# Tuning an antibody Fv against an AlpA family transcriptional regulator

The target, an AlpA family transcriptional regulator from Desulfovibrionaceae: MRKVQTSLVDLAEKLPPIISRSHVEKFLGGVISSKSLANLDSLGEGPPKIKISGKVAYRTEELLTWLSTRSFAFEKGDTHAPR

The starting Fv, with heavy (H:) and light (L:) chains each numbered sequentially: VH: QVQLQESGPGLVKPSETLSLTCTVSGGSVISSNLLLGWIRQPPGKGLEWIGSIDDSGSTVYNPSLKSRVTISVDTSKNQFSLKMNSMTAADTAVYYCARQGNSYYLDDGGGRYHREEYWGQGTLVTVSS VL: QSALTQPPSVSGAPGQRVAISCTGSSASTDLDFYVHWYQQLPRTAPKLLIYGNINRPSGVPDRFSGSQSGTSASLVITGLQPEDEADYFCQSADLKLKAKVFGTGTKVTVL

Backbone model:
């Protein structure tokens, strides 16, 4: 099975321009929890963050760019991916 | 060009506290989305992460060392520091400081990811009577 | 302490291809295995060689490449050069421990 990194940045048009950490799971379809993102942030592996009114948030374009570095699609010609 | 330099004693007696300072030039220790860290390497062995401090002052430490480690920032001197209590011979190592930044950009071809890391040259700390 | 497993050594003649594996036992609960690679020349500090599995910093030759599958990552050096003789470490995050974890290290010898 060969994975190919895929871009998600075009989804920015369908999302708010800023997403709070507490709402990231909701807006990203459950693919990452706010707890996992907080842990990644503390280890320096999360997206660029901003702080607004005491809350951590992300600019959506930067969040999607970060998520794209961790997102893959399977290429034609590889073994079939399980469903 | 960001440069990092460790300073502190090369020799520490058993049970004493190690105190190391990393001086940053060509860049700031207080910058958005910056991570500052300490890593050590016993002679002839691998790398062990000690801990990190982020741009908000939040720290995270290696669980195996957590009880004896403190990392702090002195913005007035553009420095960050490591204190490690109760040193033993097993703590003999080269100690490195590091500064990490990540950037995520949108361009015509989609997103772009850029990571910069700067490491000090390292300083050998020997724990011996 | 948790470590990423690497072969202790690999070797090749100039011009040949070598590969270094980096294998973890547990990845993030939410995301795939995500690895950085460092080159450490003798008596020098580690230098970032590959980040985010596949990305090369400016100045790193394209004969260095990275890939990832499952809980394993790989660094490949094609066209092996004498100056590539060094120690190579992978690094990832362990979200359960909330820690950065380095691999055990691989010495590359150029024959």
């Amino acid at each position: 099975m060969r994975k190919v990194q895929t871009s998600l940045v075009d989804l920015a048009e369908k999302l708010p321009p800023i997403i709070s950490r507490s709402h990231v799971e909701k807006f990203l379809g459950g693919v990452i929890s706010s707890k996992s993102l907080a842990n990644l942030d503390s280890l320096g592996e999360g997206p660029p963050k901003i702080k607004i009114s005491g809350k951590v948030a992300y600019r959506t374009e930067e969040l999607l760019t970060w998520l794209s570095t961790r997102s893959f699609a399977f290429e034609k010609g590889d073994t079939h991916a399980p469903r | 060009q960001v440069q990092l330099q460790e300073s502190g004693p090369g020799l520490v007696k058993p049970s004493e506290t190690l105190s190391l300072t990393c001086t940053v030039s060509g860049g700031s220790v207080i910058s958005s989305n910056l991570l500052l860290g300490w890593i050590r390497q016993p002679p002839g062995k691998g790398l062990e992460w000690i801990g990190s401090i982020d741009d908000s002052g939040s720290t995270v430490y290696n669980p195996s060392l957590k009880s004896r480690v403190t990392i702090s920032v002195d913005t007035s001197k553009n420095q960050f520091s490591l204190k490690m209590n109760s040193m033993t011979a097993a703590d003999t190592a080269v100690y490195y400081c590091a500064r990490q930044g990540n950037s995520y950009y949108l361009d015509d071809g989609g997103g772009r990811y850029h990571r910069e890391e700067y490491w000090g040259q390292g300083t050998l700390v020997t724990v011996s009577s | 302490q948790s470590a990423l497993t690497q072969p202790p050594s690999v070797s090749g003649a100039p011009g040949q291809r070598v590969a270094i594996s980096c294998t973890g036992s547990s990845a993030s609960t939410d995301l795939d295995f995500y690895v950085h690679w460092y080159q450490q020349l003798p008596r020098t500090a580690p230098k970032l060689l590959i980040y985010g599995n596949i990305n090369r910093p400016s100045g790193v030759p394209d004969r260095f490449s990275g890939s990832q599958s499952g809980t394993s990552a790989s660094l490949v050096i094609t066209g092996l050069q004498p100056e590539d003789e060094a120690d190579y470490f992978c690094q990832s995050a362990d979200l359960k421990l909330k820690a950065k974890v380095f691999g055990t290290g691989t010495k590359v010898t150029v024959l």

All structures and binding outcomes here are computed predictions, and none has been measured.

## 1. L:Gln91 to His, L:Ala93 to Trp

Any binding penalty from these CDR-L3 mutations? Yes, a large one is predicted, so the starting design remains the parent.

Both original residues graze target Glu45, and L:Ala93 also brushes target Leu43. The candidate cannot be placed reliably on the target. Tryptophan may be too bulky for an alanine's space, but its effect cannot be separated from the histidine's.

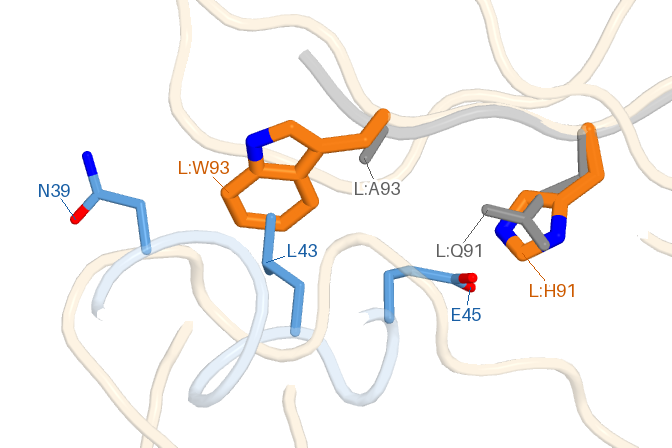
L:Ala93 to Trp and L:Gln91 to His overlaid on the parent's pose, with old side chains gray, new ones orange, and target Asn39, Leu43 and Glu45 blue. In every panel, a dashed line is a polar contact in that particular model; some don't hold up in repeat predictions, and the text doesn't count them.

## 2. H:Asn33 to Glu, H:Leu35 to Gln, H:Tyr104 to Leu

Would you call this candidate a gain or a loss for binding? A predicted loss.

H:Asn33 rests against target Pro48 and hydrogen-bonds to the Lys49 backbone, while glutamate does neither. H:Leu104 trades target Trp66 for Glu62, and H:Gln35 bonds to the target's Ser42 backbone. Polar links to target Lys49, Gly44 and Thr69 disappear elsewhere, perhaps outweighing that addition.

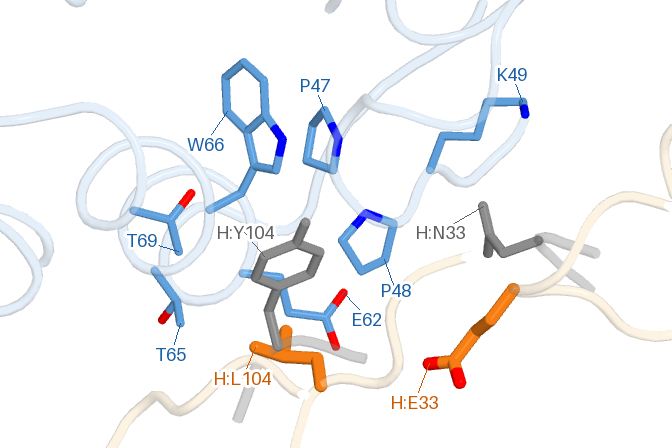
H:Tyr104 to Leu and H:Asn33 to Glu, with target Pro48, Lys49, Glu62 and Trp66.

## 3. H:Gly110 to Asp, L:Ala99 to Pro

For binding, is this pair an upgrade or a downgrade? A steep downgrade, as modelled.

H:Gly110 only skims target Val9, as L:Ala99 does target Leu43, and no dependable complex emerges once they change. Removing a flexible glycine or adding a rigid proline could distort the CDR3 loops.

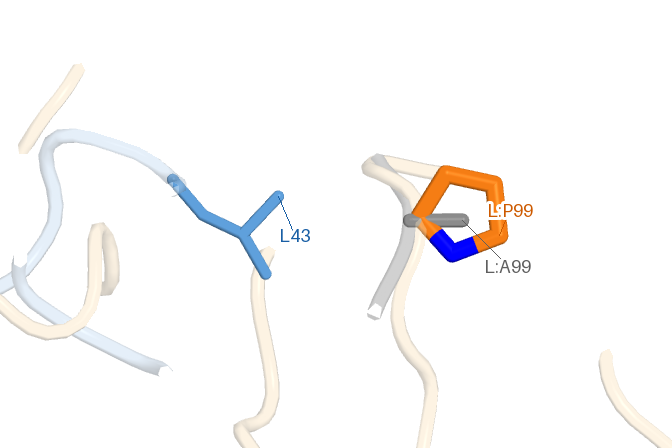
L:Ala99 to Pro overlaid on the parent's pose, beside target Leu43.

## 4. H:Asn102 to Tyr, L:Tyr34 to Val, L:Lys100 to Phe

Do these mutations carry a binding penalty? Yes, a heavy one is expected.

Phenylalanine still touches target Leu43 but cannot replace L:Lys100's hydrogen bond to that backbone or its salt bridge with Glu45. H:Tyr102 bonds to target Glu45 instead of the Gly44 backbone, which H:Gln100 also releases, and L:Val34 loses target Thr69. Stripping away polar partners plausibly explains the drop.

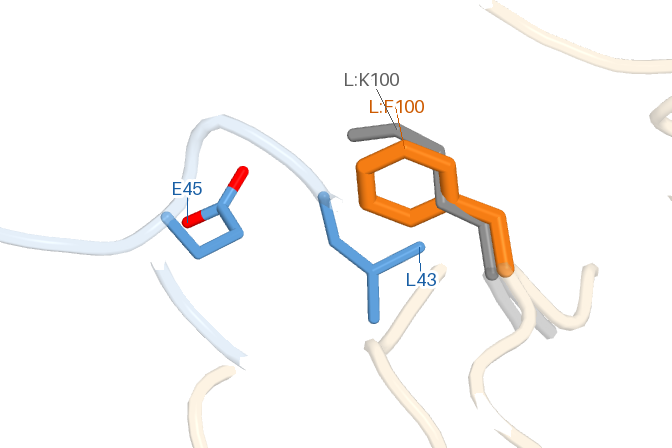
L:Lys100 to Phe, with target Leu43 and Glu45.

## 5. H:Asn102 to Thr, H:Arg112 to Asn, L:Lys100 to Val

In your view, does binding gain or lose here? By prediction, it loses badly.

In the parent, H:Asn102 and L:Lys100 hold the target's Leu43 to Glu45 stretch, while H:Arg112 hardly reaches target Thr65. The new contacts are too uncertain to read, though shorter, branched side chains may fall short of that stretch.

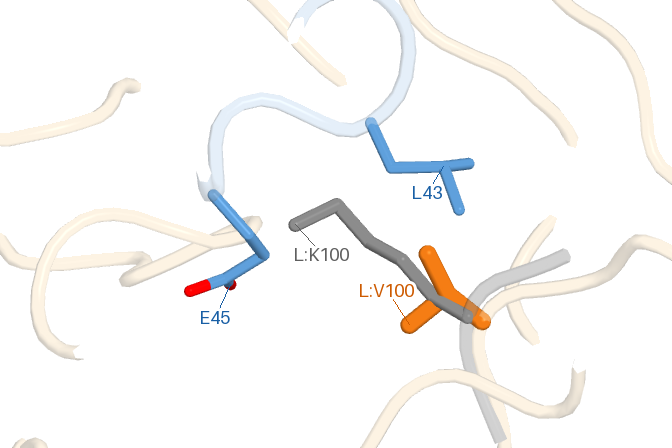
L:Lys100 to Val overlaid on the parent's pose, near target Leu43 and Glu45.

## 6. H:Asn33 to Glu, H:Gln100 to Ser, L:Asp32 to Trp

Is this candidate an upgrade or a downgrade? A computed downgrade.

H:Glu33 keeps target Pro48 but loses the Lys49 backbone bond, possibly because glutamate lacks asparagine's hydrogen-bond donor. H:Ser100 no longer reaches target Gly44, and L:Trp32 finds no lasting partner. L:Lys100 also loses its polar links to target Leu43 and Glu45.

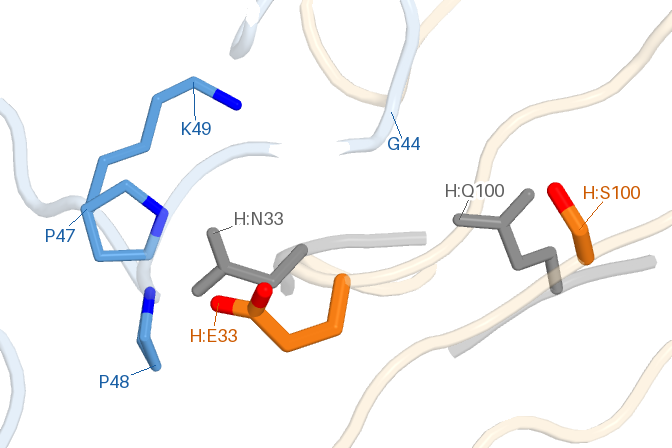
H:Asn33 to Glu and H:Gln100 to Ser, with target Gly44, Pro48 and Lys49.

## 7. H:Tyr104 to Phe, L:Asp94 to Val

Any binding penalty from this pair? None is predicted, and no bonus either, so the parent stays.

H:Phe104 keeps target Thr65 and exchanges Pro48 and Trp66 for Glu62, while H:Tyr113 picks up Trp66, perhaps compensating. L:Val94 gives up only a faint touch on target Leu43. The salt bridge from L:Lys100 to target Glu45 also goes, so it appears dispensable here.

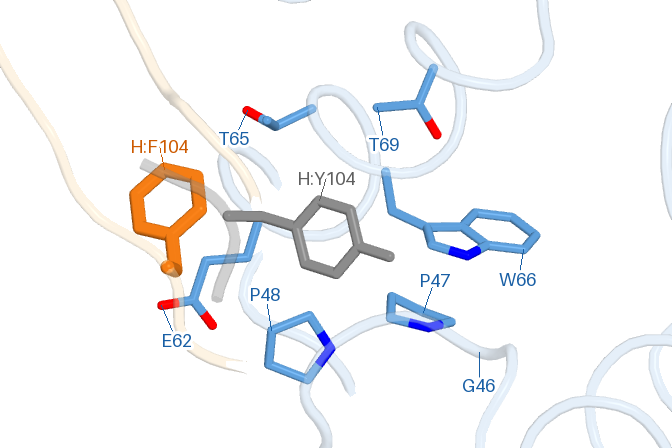
H:Tyr104 to Phe, with target Pro48, Glu62, Thr65 and Trp66.

## 8. H:Asn33 to Val, H:Arg112 to Thr, L:Leu31 to Gln

Would you expect a gain or a loss from these? The prediction is a large loss.

None of the new side chains holds the target steadily. H:Val33 abandons target Pro48 and Lys49, and polar L:Gln31 leaves the Trp66 ring that leucine rested on. L:Lys100 loses its polar links too, so the damage may be cumulative.

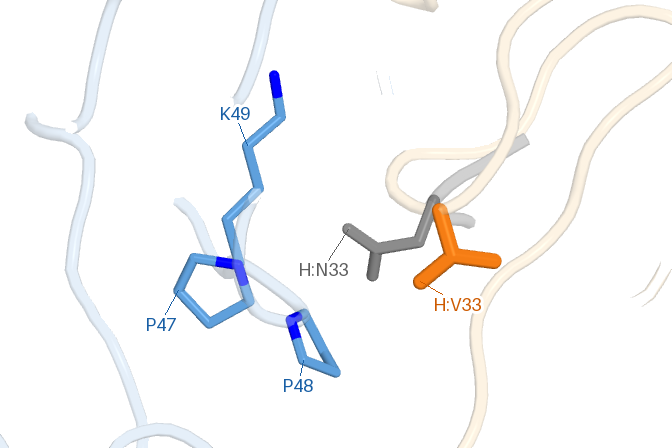
H:Asn33 to Val, with target Pro47, Pro48 and Lys49.

## 9. H:Gly111 to Arg, H:Arg115 to Gln, L:Leu95 to Phe

Does this combination upgrade or downgrade binding? It is modelled as a downgrade.

H:Arg111 gains a salt bridge with target Glu61, and L:Phe95 covers target Leu40 and Leu43 instead of Asn39 and Leu40. However, target Glu45 loses its bridges to both H:Arg115 and L:Lys100. Leaving that acid without a countercharge may cost more than the new pairing repays.

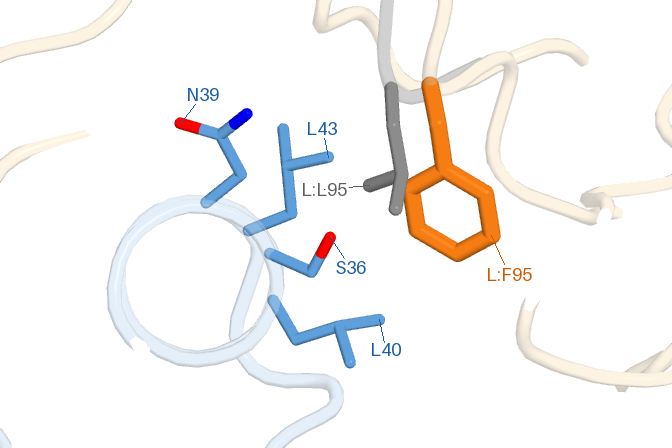
L:Leu95 to Phe, with target Asn39, Leu40 and Leu43.

## 10. H:Asp55 to His, H:Gln100 to Ser, H:Tyr113 to Ile

Is there a binding penalty for this set? Neither penalty nor bonus is computed.

H:His55 drops the salt bridge with target Lys49, and H:Ser100 the bond to target Gly44. Meanwhile H:Ile113 spreads across target Pro48, Thr65, Trp66 and Thr69, where tyrosine met only Thr69. Broader hydrophobic packing and new backbone bonds elsewhere may balance the losses.

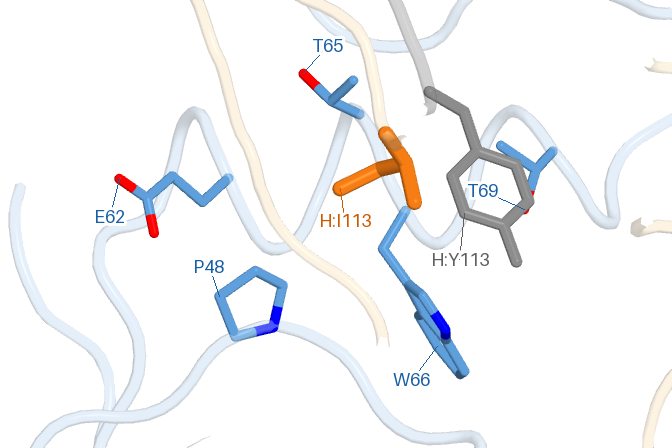
H:Tyr113 to Ile, with target Pro48, Thr65, Trp66 and Thr69.

## 11. H:Glu117 to Val, L:Asp30 to Gly

What is your guess for this pair, gain or loss? Seemingly neither, as predicted binding is a wash.

Neither side chain at H:117 engages the target. L:Asp30 lies against target Ile32 and hydrogen-bonds to Ser33 and Ser36, all of which glycine forfeits. Such bonds may be worth little if water can replace them.

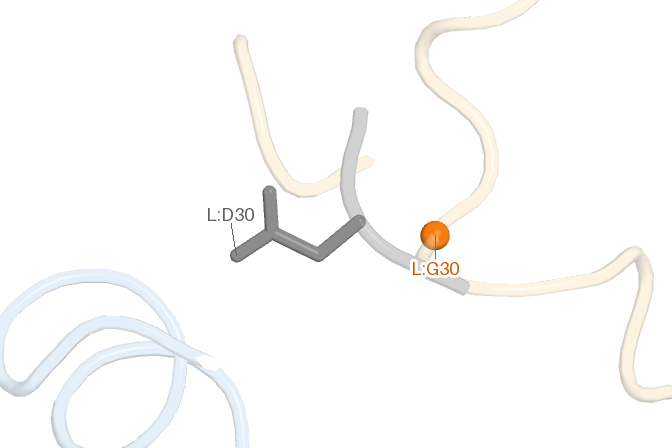
L:Asp30 to Gly, with the parent overlaid on the candidate's pose and no target residue near enough to draw.

## 12. H:Leu35 to Arg, H:Asp55 to Asn, H:Gly111 to Ala

An upgrade for binding, or a downgrade? A sideways move, by prediction.

Longer than leucine, H:Arg35 bonds to the backbone of target Asp41 and Ser42, while H:Ala111 engages target Gln5, Thr65 and Ser68. In exchange, neutral H:Asn55 loses the bridge to target Lys49, and H:Asn33 lets go of target Pro48 and Lys49. The changes appear to cancel.

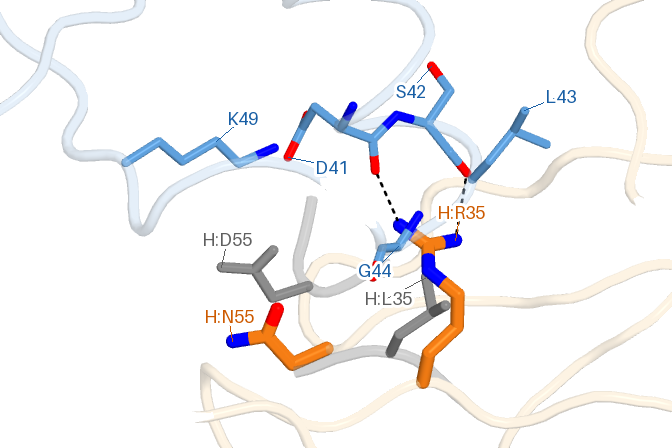
H:Leu35 to Arg and H:Asp55 to Asn, with target Asp41, Ser42 and Lys49.

## 13. L:Leu31 to Ile, L:Tyr34 to Asn

Any penalty from these CDR-L1 mutations? None is expected, nor any bonus, and the starting design is still the parent.

L:Ile31 loses target Trp66. L:Asn34 stays against target Arg70 but hydrogen-bonds to Glu45 instead of Thr69. A new salt bridge between L:Asp32 and target Arg70 may help offset the lost packing.

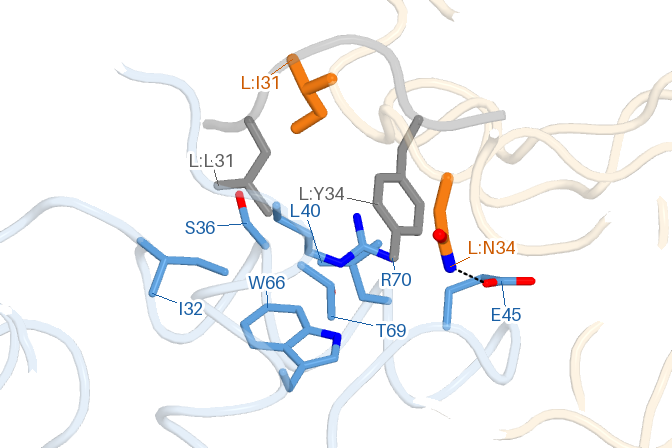
L:Tyr34 to Asn and L:Leu31 to Ile, with target Glu45, Trp66, Thr69 and Arg70.

## 14. H:Gly57 to Val, H:Gly111 to Pro, L:Asn55 to Tyr

Would you judge this candidate a gain or a loss? A predicted gain, and it becomes the parent.

H:Pro111 settles against target Ser7 and Ser68, where glycine offered only glancing contacts nearby. Unlike asparagine, L:Tyr55 reaches the target, bonding to Gln5 and leaning on Thr69, although L:Tyr34 loses its Thr69 bond. H:Val57 makes no stable contact. Added surface and a stiffer CDR-H3 may both help, but no mutation is tested alone.

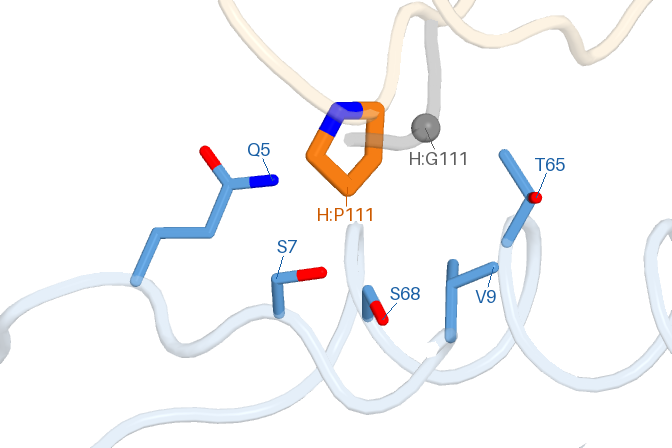
H:Gly111 to Pro, with target Ser7, Val9 and Ser68.

## 15. H:Asp54 to Glu, H:Leu106 to Thr, L:Tyr55 to Phe

Against the new parent, is this an upgrade or a downgrade? Neither, as modelled, so it is not carried forward.

The longer H:Glu54 forms a salt bridge with target Lys49. H:Thr106 keeps target Val9 and trades Glu61 packing for a hydrogen bond to Thr65. Lacking a hydroxyl, L:Phe55 retains target Thr69 but loses Gln5. These exchanges seem to even out.

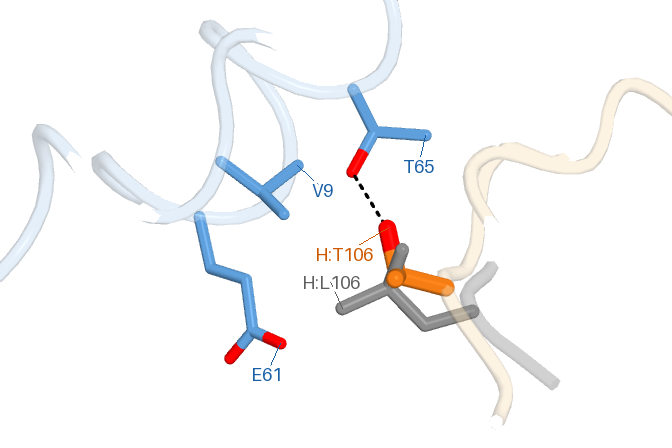
H:Leu106 to Thr, with target Val9, Glu61 and Thr65.

## 16. H:Tyr104 to Val, H:Tyr113 to Phe

Any binding penalty from replacing these tyrosines? None; a bonus is predicted, and both mutations are kept.

H:Val104 holds target Pro48 and Thr65, adds Glu62 and vacates Trp66 and Thr69. H:Phe113 now covers target Trp66 as well as Thr69, suggesting that compact valine and a nonpolar ring share this surface well. H:Ser56 and H:Asn102 also gain hydrogen bonds, to target Lys51 and the Gly46 backbone respectively.

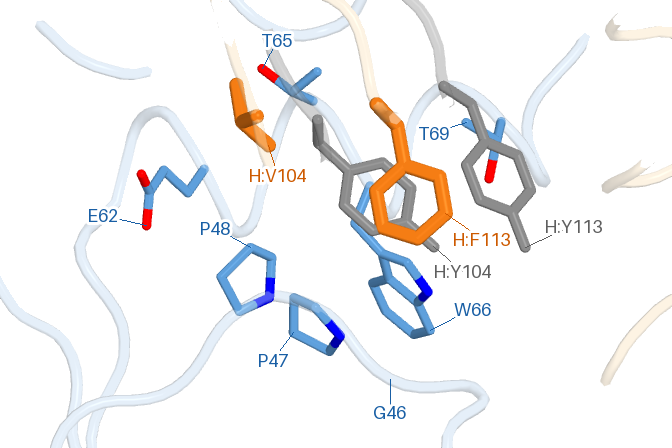
H:Tyr104 to Val and H:Tyr113 to Phe, with target Pro48, Glu62, Thr65, Trp66 and Thr69.

## What this target wants

Candidate 16 is the best design overall, with a confidently modelled interface and better predicted binding than the start. It carries H:Gly57 to Val, H:Tyr104 to Val, H:Gly111 to Pro, H:Tyr113 to Phe and L:Asn55 to Tyr.

Its sequence: VH: QVQLQESGPGLVKPSETLSLTCTVSGGSVISSNLLLGWIRQPPGKGLEWIGSIDDSVSTVYNPSLKSRVTISVDTSKNQFSLKMNSMTAADTAVYYCARQGNSVYLDDGGPRFHREEYWGQGTLVTVSS VL: QSALTQPPSVSGAPGQRVAISCTGSSASTDLDFYVHWYQQLPRTAPKLLIYGNIYRPSGVPDRFSGSQSGTSASLVITGLQPEDEADYFCQSADLKLKAKVFGTGTKVTVL

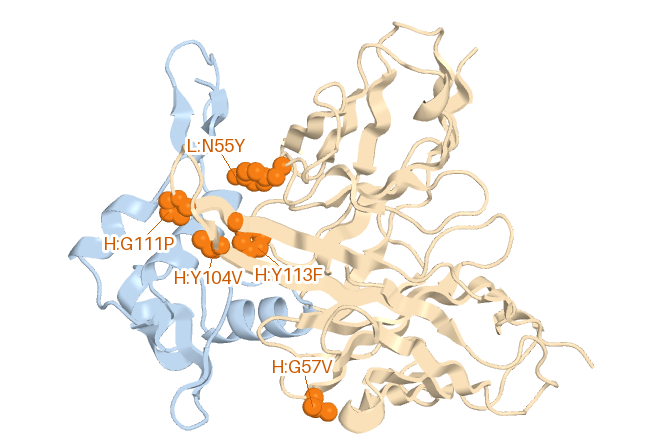
The final complex, with the target pale blue, the binder pale orange and side chains that differ from the start as orange spheres.

The predictions favor hydrogen-bond donors facing the target's backbone between Leu43 and Lys49, supplied by H:Asn33, H:Gln100, H:Asn102 and L:Lys100. They also favor positive charge beside target Glu45, from H:Arg115 and L:Lys100, with L:His36 adding a hydrogen bond.

Nonpolar packing surrounds this network. H:Leu35, H:Trp49 and H:Val60 meet target Leu43, and L:Leu95 meets target Leu40. Along the target's Glu61 to Arg70 helix, the favored pairings are compact H:Val104 with aromatic H:Phe113, and H:Pro111 with an aromatic at L:55.

Because the mutations come in groups, the cautions are inferences. The predictions argue against replacing H:Asn33, H:Asn102 or L:Lys100, leaving target Glu45 without a positive partner, or putting bulk or proline at the CDR-L3 alanines beside target Leu43.